Substitutions in a minibinder against an actinomycete regulatory protein

The starting design is a helical minibinder of 78 residues: SSEKLMRLLVKRLKDSIVRLDFIYIYREFGKEVAFMFLVNQVIKNDPNVSKKESKELLKFADSPEGQEFLEKIIKALE

Its target is a regulatory protein from Actinomycetes, or possibly one domain of it: MDSPADLDTALAALTDPYDAVRLGAPEKVIDRLSGVFARHADALTRADGPDLDRVAEELERRGFTLFAAEAHAQAVRAHRDPRAARHSRTRAVALARRCQGARTPALSGLVLGELTARQRQIVTLAAAGLSNRQIAERLTLSIRTVGNHLYSAYARLGANDRGALPWLTEVPEAQPA

The predicted pose of the binder on its target:
Amino acid sequence: MDSPADLDTALAALTDPYDAVRLGAPEKVIDRLSGVFARHADALTRADGPDLDRVAEELERRGFTLFAAEAHAQAVRAHRDPRAARHSRTRAVALARRCQGARTPALSGLVLGELTARQRQIVTLAAAGLSNRQIAERLTLSIRTVGNHLYSAYARLGANDRGALPWLTEVPEAQPA
Amino acid sequence: SSEKLMRLLVKRLKDSIVRLDFIYIYREFGKEVAFMFLVNQVIKNDPNVSKKESKELLKFADSPEGQEFLEKIIKALE
Repeated sequence: MDSPADLDTALAALTDPYDAVRLGAPEKVIDRLSGVFARHADALTRADGPDLDRVAEELERRGFTLFAAEAHAQAVRAHRDPRAARHSRTRAVALARRCQGARTPALSGLVLGELTARQRQIVTLAAAGLSNRQIAERLTLSIRTVGNHLYSAYARLGANDRGALPWLTEVPEAQPA
Repeated sequence: SSEKLMRLLVKRLKDSIVRLDFIYIYREFGKEVAFMFLVNQVIKNDPNVSKKESKELLKFADSPEGQEFLEKIIKALE
């Protein structure tokens, strides 16, 4: 039933050029996209906040609610005008609420933005399943420092709303070894 | 068999949310952390994975065959 050709076909089917746009690296794939997805890549490459919002509106109109939220979230960072950034954030949050349970890197800035860069690294590694010891070794920190960062990060994110962690399916609780 | 374990990993990556997290973790922290993330996603979230298969998957991930397969995954996602 299973053959090497079937596995190779399944591996090849994982390729989706739009993934790179959703991860903030549109330059690698802009020539491999078409339509609104190409326009998304182009607007992101140019860091064009207003165009990203227009792309998001088209994505929403076409029923791609999650992608629309992500494009608006990227627009927040692209806008030079704080007022425009605030409008983009409002739209992104509203759309992301309609996608309850979905977590993606583009949306993490709307929720995890209060974390320091170090805290975000530690939370990401914990969510990937690394123990505090493994995290400490990888980041060249003490185990206690990792635990303290996890405690602070979870407190800032609110223990009551683990489902709001945008691109992590589960964030493990900090535990001493 | 190893092929069954490989199919469990690929099946999990068909979920675009998991796949984006895998790619992001790979770019931020390297292939070993990304592979750990993927293995844990299969163990936690695939109802067809028994406790015995979970242990086999963890062992596979540390094996030379598992590491070779990880390179194939990475190549497919580049």

All structures and binding effects here are predicted by computation, not measured.

The binder's first and fifth helices cover the target's Leu7, Leu11 and Leu14. Its second helix lies against the target's Asp19, Arg22, Leu23 and Pro105, and its third reaches the target's Ala128 and Leu130.

1. The binder's Val10 rests against the target's Ala10, Leu11 and Leu14, and its Asn40 hydrogen-bonds to the backbone of target Ala128. How does a variant with V10M and N40Y bind compared with the starting design? It is predicted to bind far more weakly, so the start remains the working design. The variant cannot be placed reliably on the target. Either larger side chain might crowd the interface, but neither can be singled out.

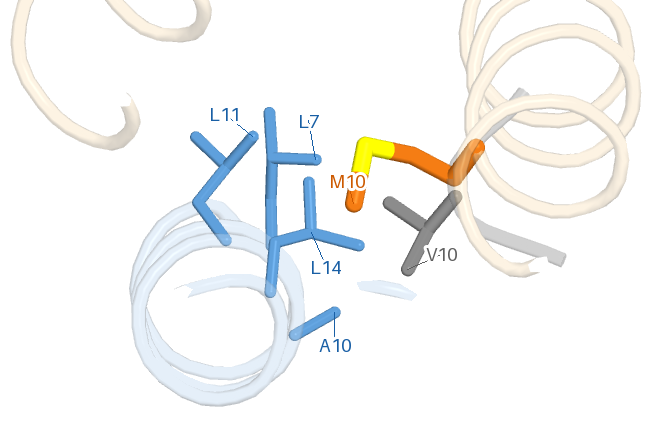
V10M is shown with the old side chain in gray, the new one in orange, and target Leu7, Ala10, Leu11 and Leu14 in blue. Only one of the repeated predictions is pictured each time, with dashes for its possible hydrogen bonds; the text goes by what most predictions agree on, which may be fewer bonds.

2. Binder Leu20 touches target Asp19, Arg22, Leu23 and Pro105, while binder Asn40 bonds to the backbone of target Ala128. Is L20V with N40H an upgrade? Yes, it is a predicted upgrade, and both substitutions are kept. Val20 meets target Asp19, Arg22, Leu23 and Thr104, and His40 retains the backbone bond while adding contact with target Gly129. The backbone of binder Ser16 also bonds to target Arg22. The shorter valine may let the second helix settle better, though this variant cannot apportion the credit.

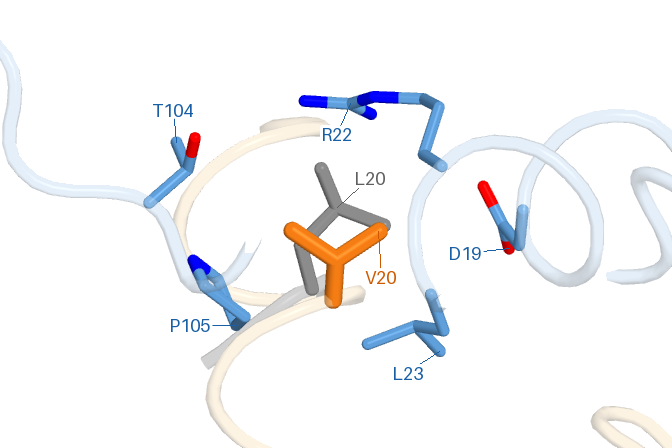
L20V is shown with target Asp19, Arg22, Leu23, Thr104 and Pro105.

3. Ile17, on the binder's second helix, leans on target Leu66 and Thr104. Would you expect I17N to loosen the binder's hold? No, the modelled hold tightens, and I17N joins the working design. Asn17 stays against Thr104 and hydrogen-bonds to target Arg22, which binder Ser16 now engages through its side chain. Binder Arg19 gains contact with target Leu14 as binder Val10 loses it. The likely benefit is that the target's arginine receives polar partners, a role isoleucine cannot play.

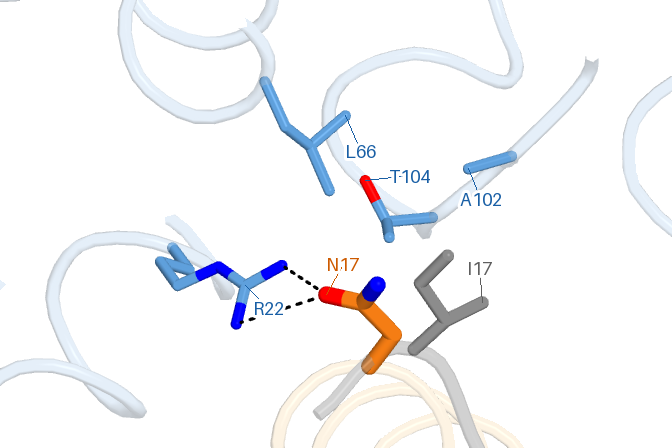
I17N is shown with target Arg22, Leu66, Ala102 and Thr104.

4. Lys14, on the binder's first helix, only grazes target Leu14. How does the K14Q variant compare with the working design? Its computed binding is about the same, and lysine stays. Glutamine is just as peripheral, and elsewhere binder Val33 loses touch with target Leu130. The positive charge here appears dispensable.

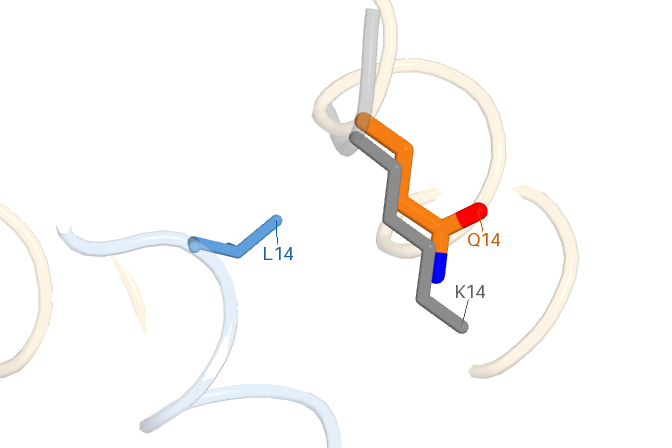
K14Q is shown with target Leu14.

5. Binder Arg7, also on the first helix, forms a salt bridge with target Asp2. Is R7Q an upgrade? No, it is predicted to be a sideways move and is not kept. Gln7 lies against target Met1 and bonds to its backbone, while binder Glu3 picks up target Asp2 and Ser3. These new contacts may offset the lost salt bridge.

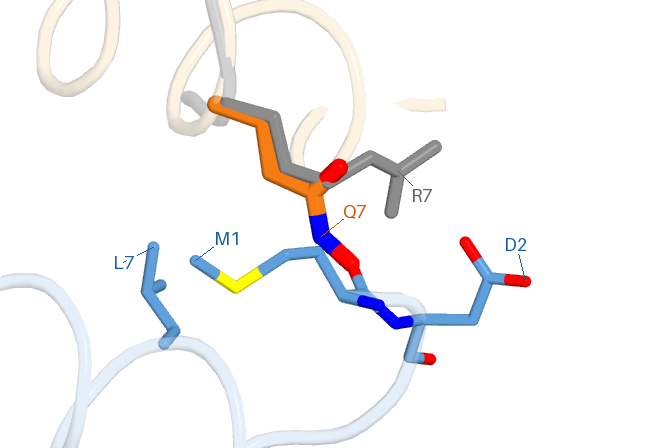
R7Q is shown with target Met1, Asp2 and Leu7.

6. In the working design, His40 on the third helix rests on target Gly129. Would reverting it with H40N loosen the hold? No, the predicted hold is essentially unchanged, and histidine remains. Asparagine again bonds to the backbone of target Ala128. Since either residue serves, the gain in the second variant probably came mainly from L20V.

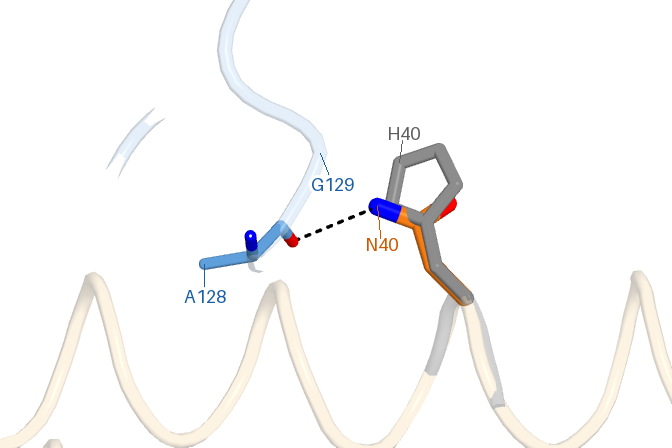
H40N is shown with target Ala128 and Gly129.

7. Lys44, on the binder's third helix, now has only marginal contact with target Glu170. How does the K44R variant bind by comparison? It is expected to bind much as the working design does, so lysine stays. Arginine bonds to the backbone of target Ala127, but that may gain little over bonding to water.

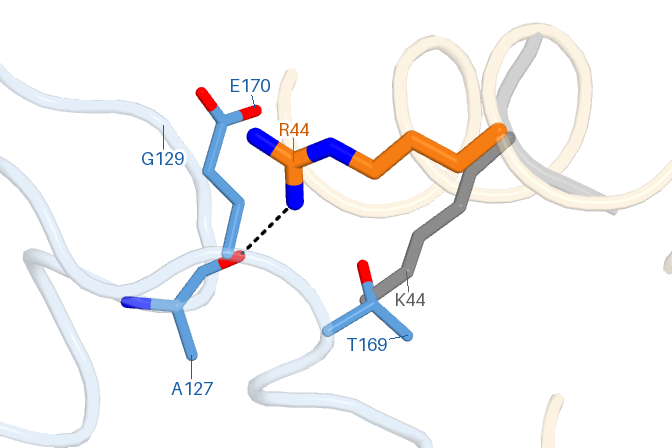
K44R is shown with target Ala127, Gly129, Thr169 and Glu170.

8. Leu13, on the binder's first helix, sits against target Leu14. Is L13Y an upgrade? No, it is a large predicted downgrade and is dropped. Tyrosine still meets that leucine, but binder Val10 loses target Ala10 and Leu11, and binder Met36 loses target Leu130. The bulky ring probably disturbs the surrounding hydrophobic fit, at a cost that new contacts, including a salt bridge from binder Lys72 to target Asp8, do not repay.

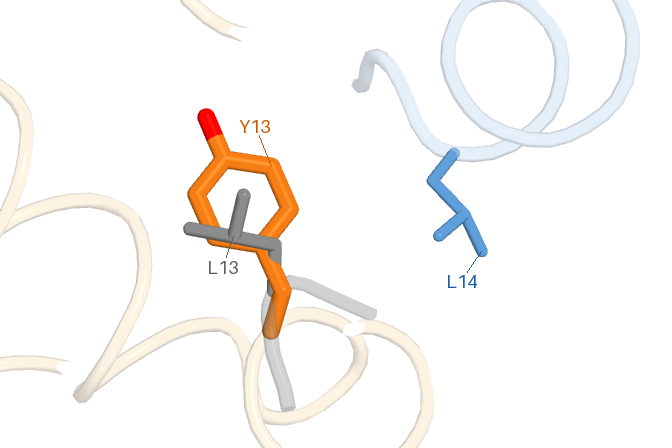
L13Y is shown with target Leu14.

9. Binder Ser16 hydrogen-bonds to target Arg22, and binder Ile73, on the fifth helix, brushes target Leu11. Would you expect S16F with I73L to loosen the hold? Yes, the modelled hold loosens greatly, and neither is kept. Leu73 remains marginal, while Phe16 presses on target Asp19, Arg22 and Leu23. Binder Asn17 loses its bond to Arg22, and binder Arg19 its salt bridge to target Asp16. Disruption of this polar cluster by the ring is a plausible cause, although I73L may contribute.

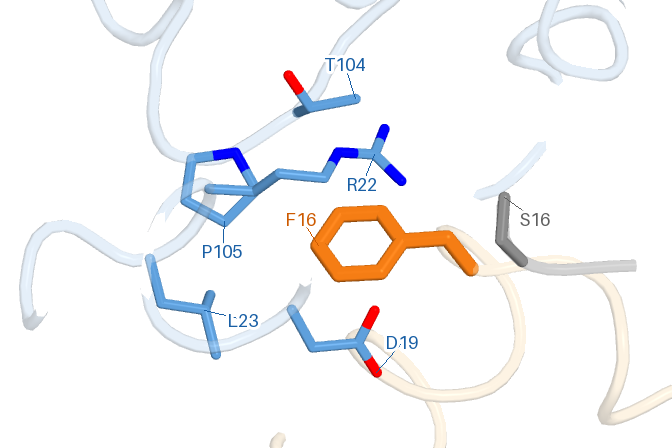
S16F is shown with target Asp19, Arg22, Leu23, Thr104 and Pro105.

10. Binder Glu3 skims the target's N-terminal stretch. Binder Phe29 lies on target Gln121, Thr124 and Leu125, with its backbone bonded to target Arg138. How does a variant with E3L and F29Y compare? Predicted binding is about equal, and the working design stands. Leu3 contacts target Ser3, Pro4 and Leu7, while Tyr29 keeps the phenylalanine's partners except Gln121. Both substitutions seem tolerated, unless opposing effects cancel.

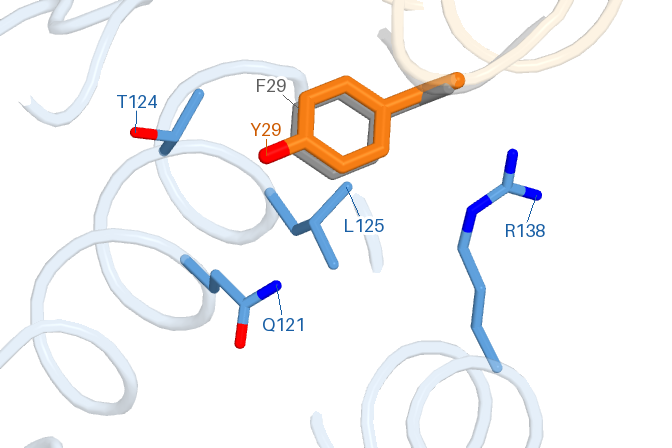
F29Y is shown with target Gln121, Thr124, Leu125 and Arg138.

11. Binder Lys14 makes only glancing contact with target Leu14. Is K14D an upgrade? No, it is a computed downgrade and is set aside. Aspartate hardly reaches the target either, so the contacts do not explain the result. Because glutamine is tolerated, losing the positive charge is unlikely to be the cause. Aspartate's negative charge or its poor fit in helices might be.

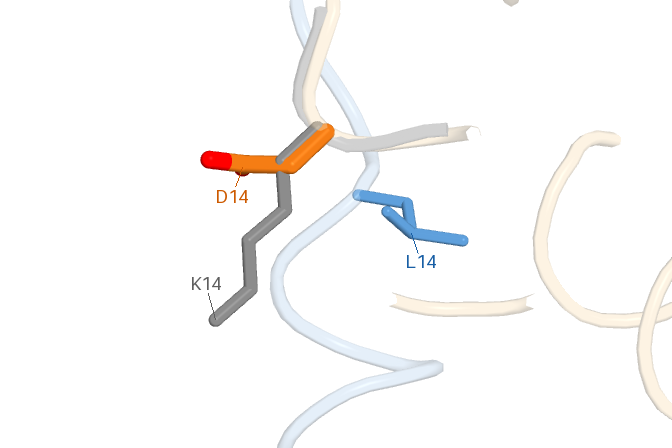
K14D is shown with target Leu14.

12. Binder Val20 nestles among target Asp19, Arg22 and Leu23. Would restoring leucine with V20L loosen the hold? Yes, the predicted hold loosens sharply, so valine stays. Leu20 touches Arg22 and Leu23 but not Asp19. Binder Ser16 loses its bond to target Arg22, and binder Asn17 parts from target Thr104. This isolates the value of valine, whose compactness probably leaves its neighbors room to engage.

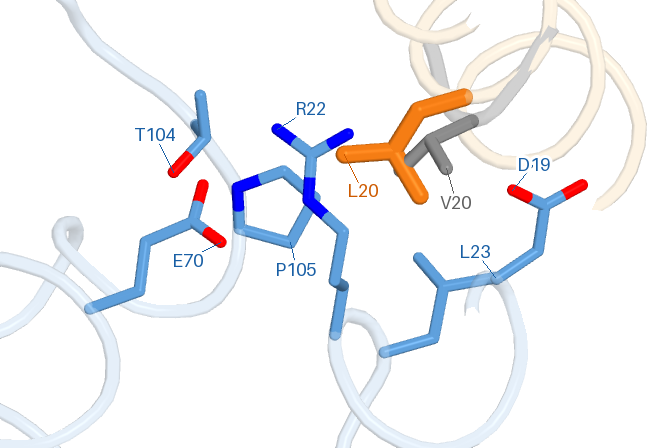
V20L is shown with target Asp19, Arg22, Leu23, Glu70, Thr104 and Pro105.

13. Glu3, early in the binder's first helix, hovers near target Asp2, Ser3, Pro4 and Leu7. How does the E3V variant bind? It is modelled as binding about as well as the working design and is not adopted. Valine finds no lasting contact with the target, suggesting that this edge position contributes little.

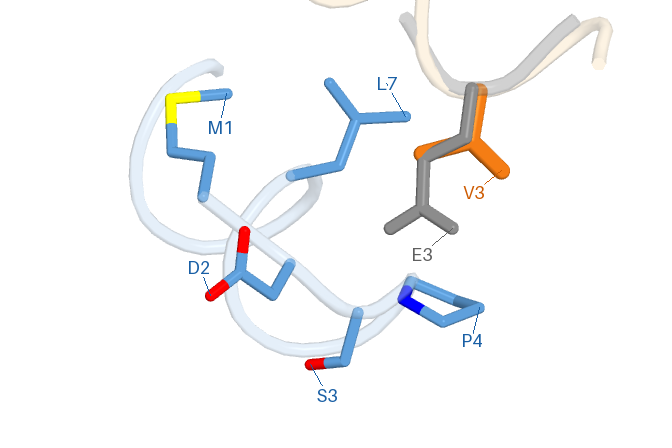
E3V is shown with target Met1, Asp2, Ser3, Pro4 and Leu7.

14. Binder Asp21, on the second helix, lightly brushes target Arg103, Thr104, Pro105 and Trp167, and binder Lys72, on the fifth, rests on target Leu11. Is D21N with K72R an upgrade? Yes, it is a predicted upgrade, and both enter the working design. Asn21 bonds to the backbone of target Arg103, while Arg72 keeps the Leu11 contact and forms a salt bridge with target Asp8. Asparagine can donate a hydrogen bond where aspartate cannot, and arginine reaches farther than lysine. Either or both could explain the gain.

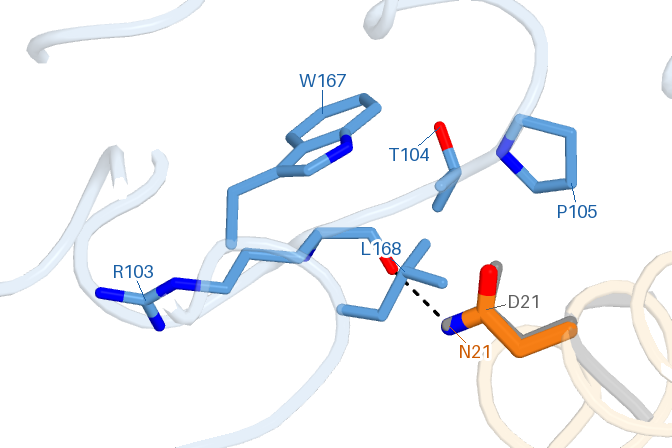
D21N is shown with target Arg103, Thr104, Pro105, Trp167 and Leu168.

15. The side chain of binder Ser16 still bonds to target Arg22. Would you expect S16Y to loosen the hold? Yes, the computed hold is far looser, and serine stays. Tyr16 reaches target Phe67 and bonds to Arg22 only through its backbone, while binder Asn17 loses its own bond to that arginine. Together with the phenylalanine variant, this suggests that a large ring here breaks up the polar cluster.

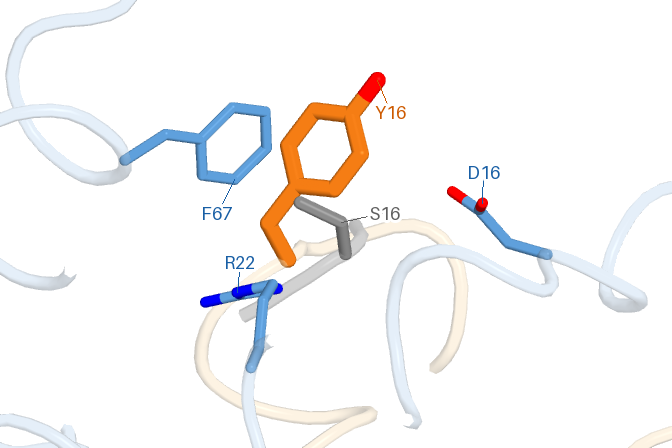
S16Y is shown with target Asp16, Arg22 and Phe67.

The best design, variant 14, carries I17N, L20V, D21N, N40H and K72R. Its interface is modelled with confidence, and it is predicted to bind far better than the start.

Its sequence is: SSEKLMRLLVKRLKDSNVRVNFIYIYREFGKEVAFMFLVHQVIKNDPNVSKKESKELLKFADSPEGQEFLERIIKALE

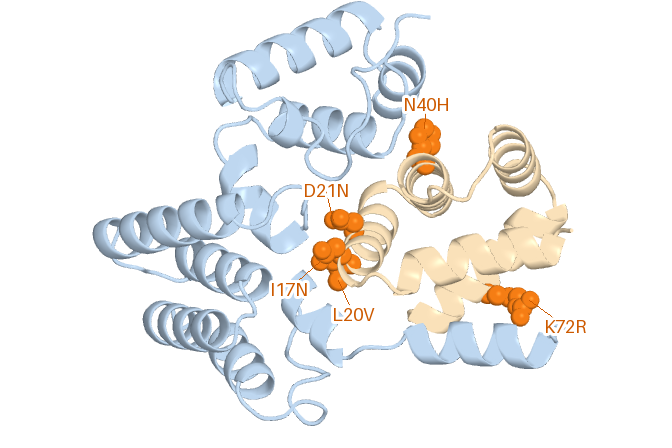
The final complex is shown with the target in pale blue, the binder in pale orange, and side chains that differ from the start as orange spheres.

The predictions favor a compact fit around target Arg22, with small hydrogen-bonding side chains at binder positions 16 and 17 (serine and asparagine) and valine at 20. Nearby, binder Arg19 pairs with target Asp16 and Asp19. Binder Asn21 and Arg72 are favored together, reaching the target's Arg103 backbone and Asp8 respectively.

The modelled interface also rests on hydrophobic side chains, most of them never varied alone. Binder Met6, Val10, Leu13, Phe69 and Leu77 cover the target's N-terminal leucines, while binder Phe29, Val33, Met36 and Phe37 cover the target patch around Leu125, Ala128 and Leu130. Binder positions 3, 7, 40 and 44 appear tolerant of the alternatives tried. The predictions argue against aromatic rings at binder positions 13 and 16, leucine at 20, aspartate at 14, and the combination of Met10 with Tyr40.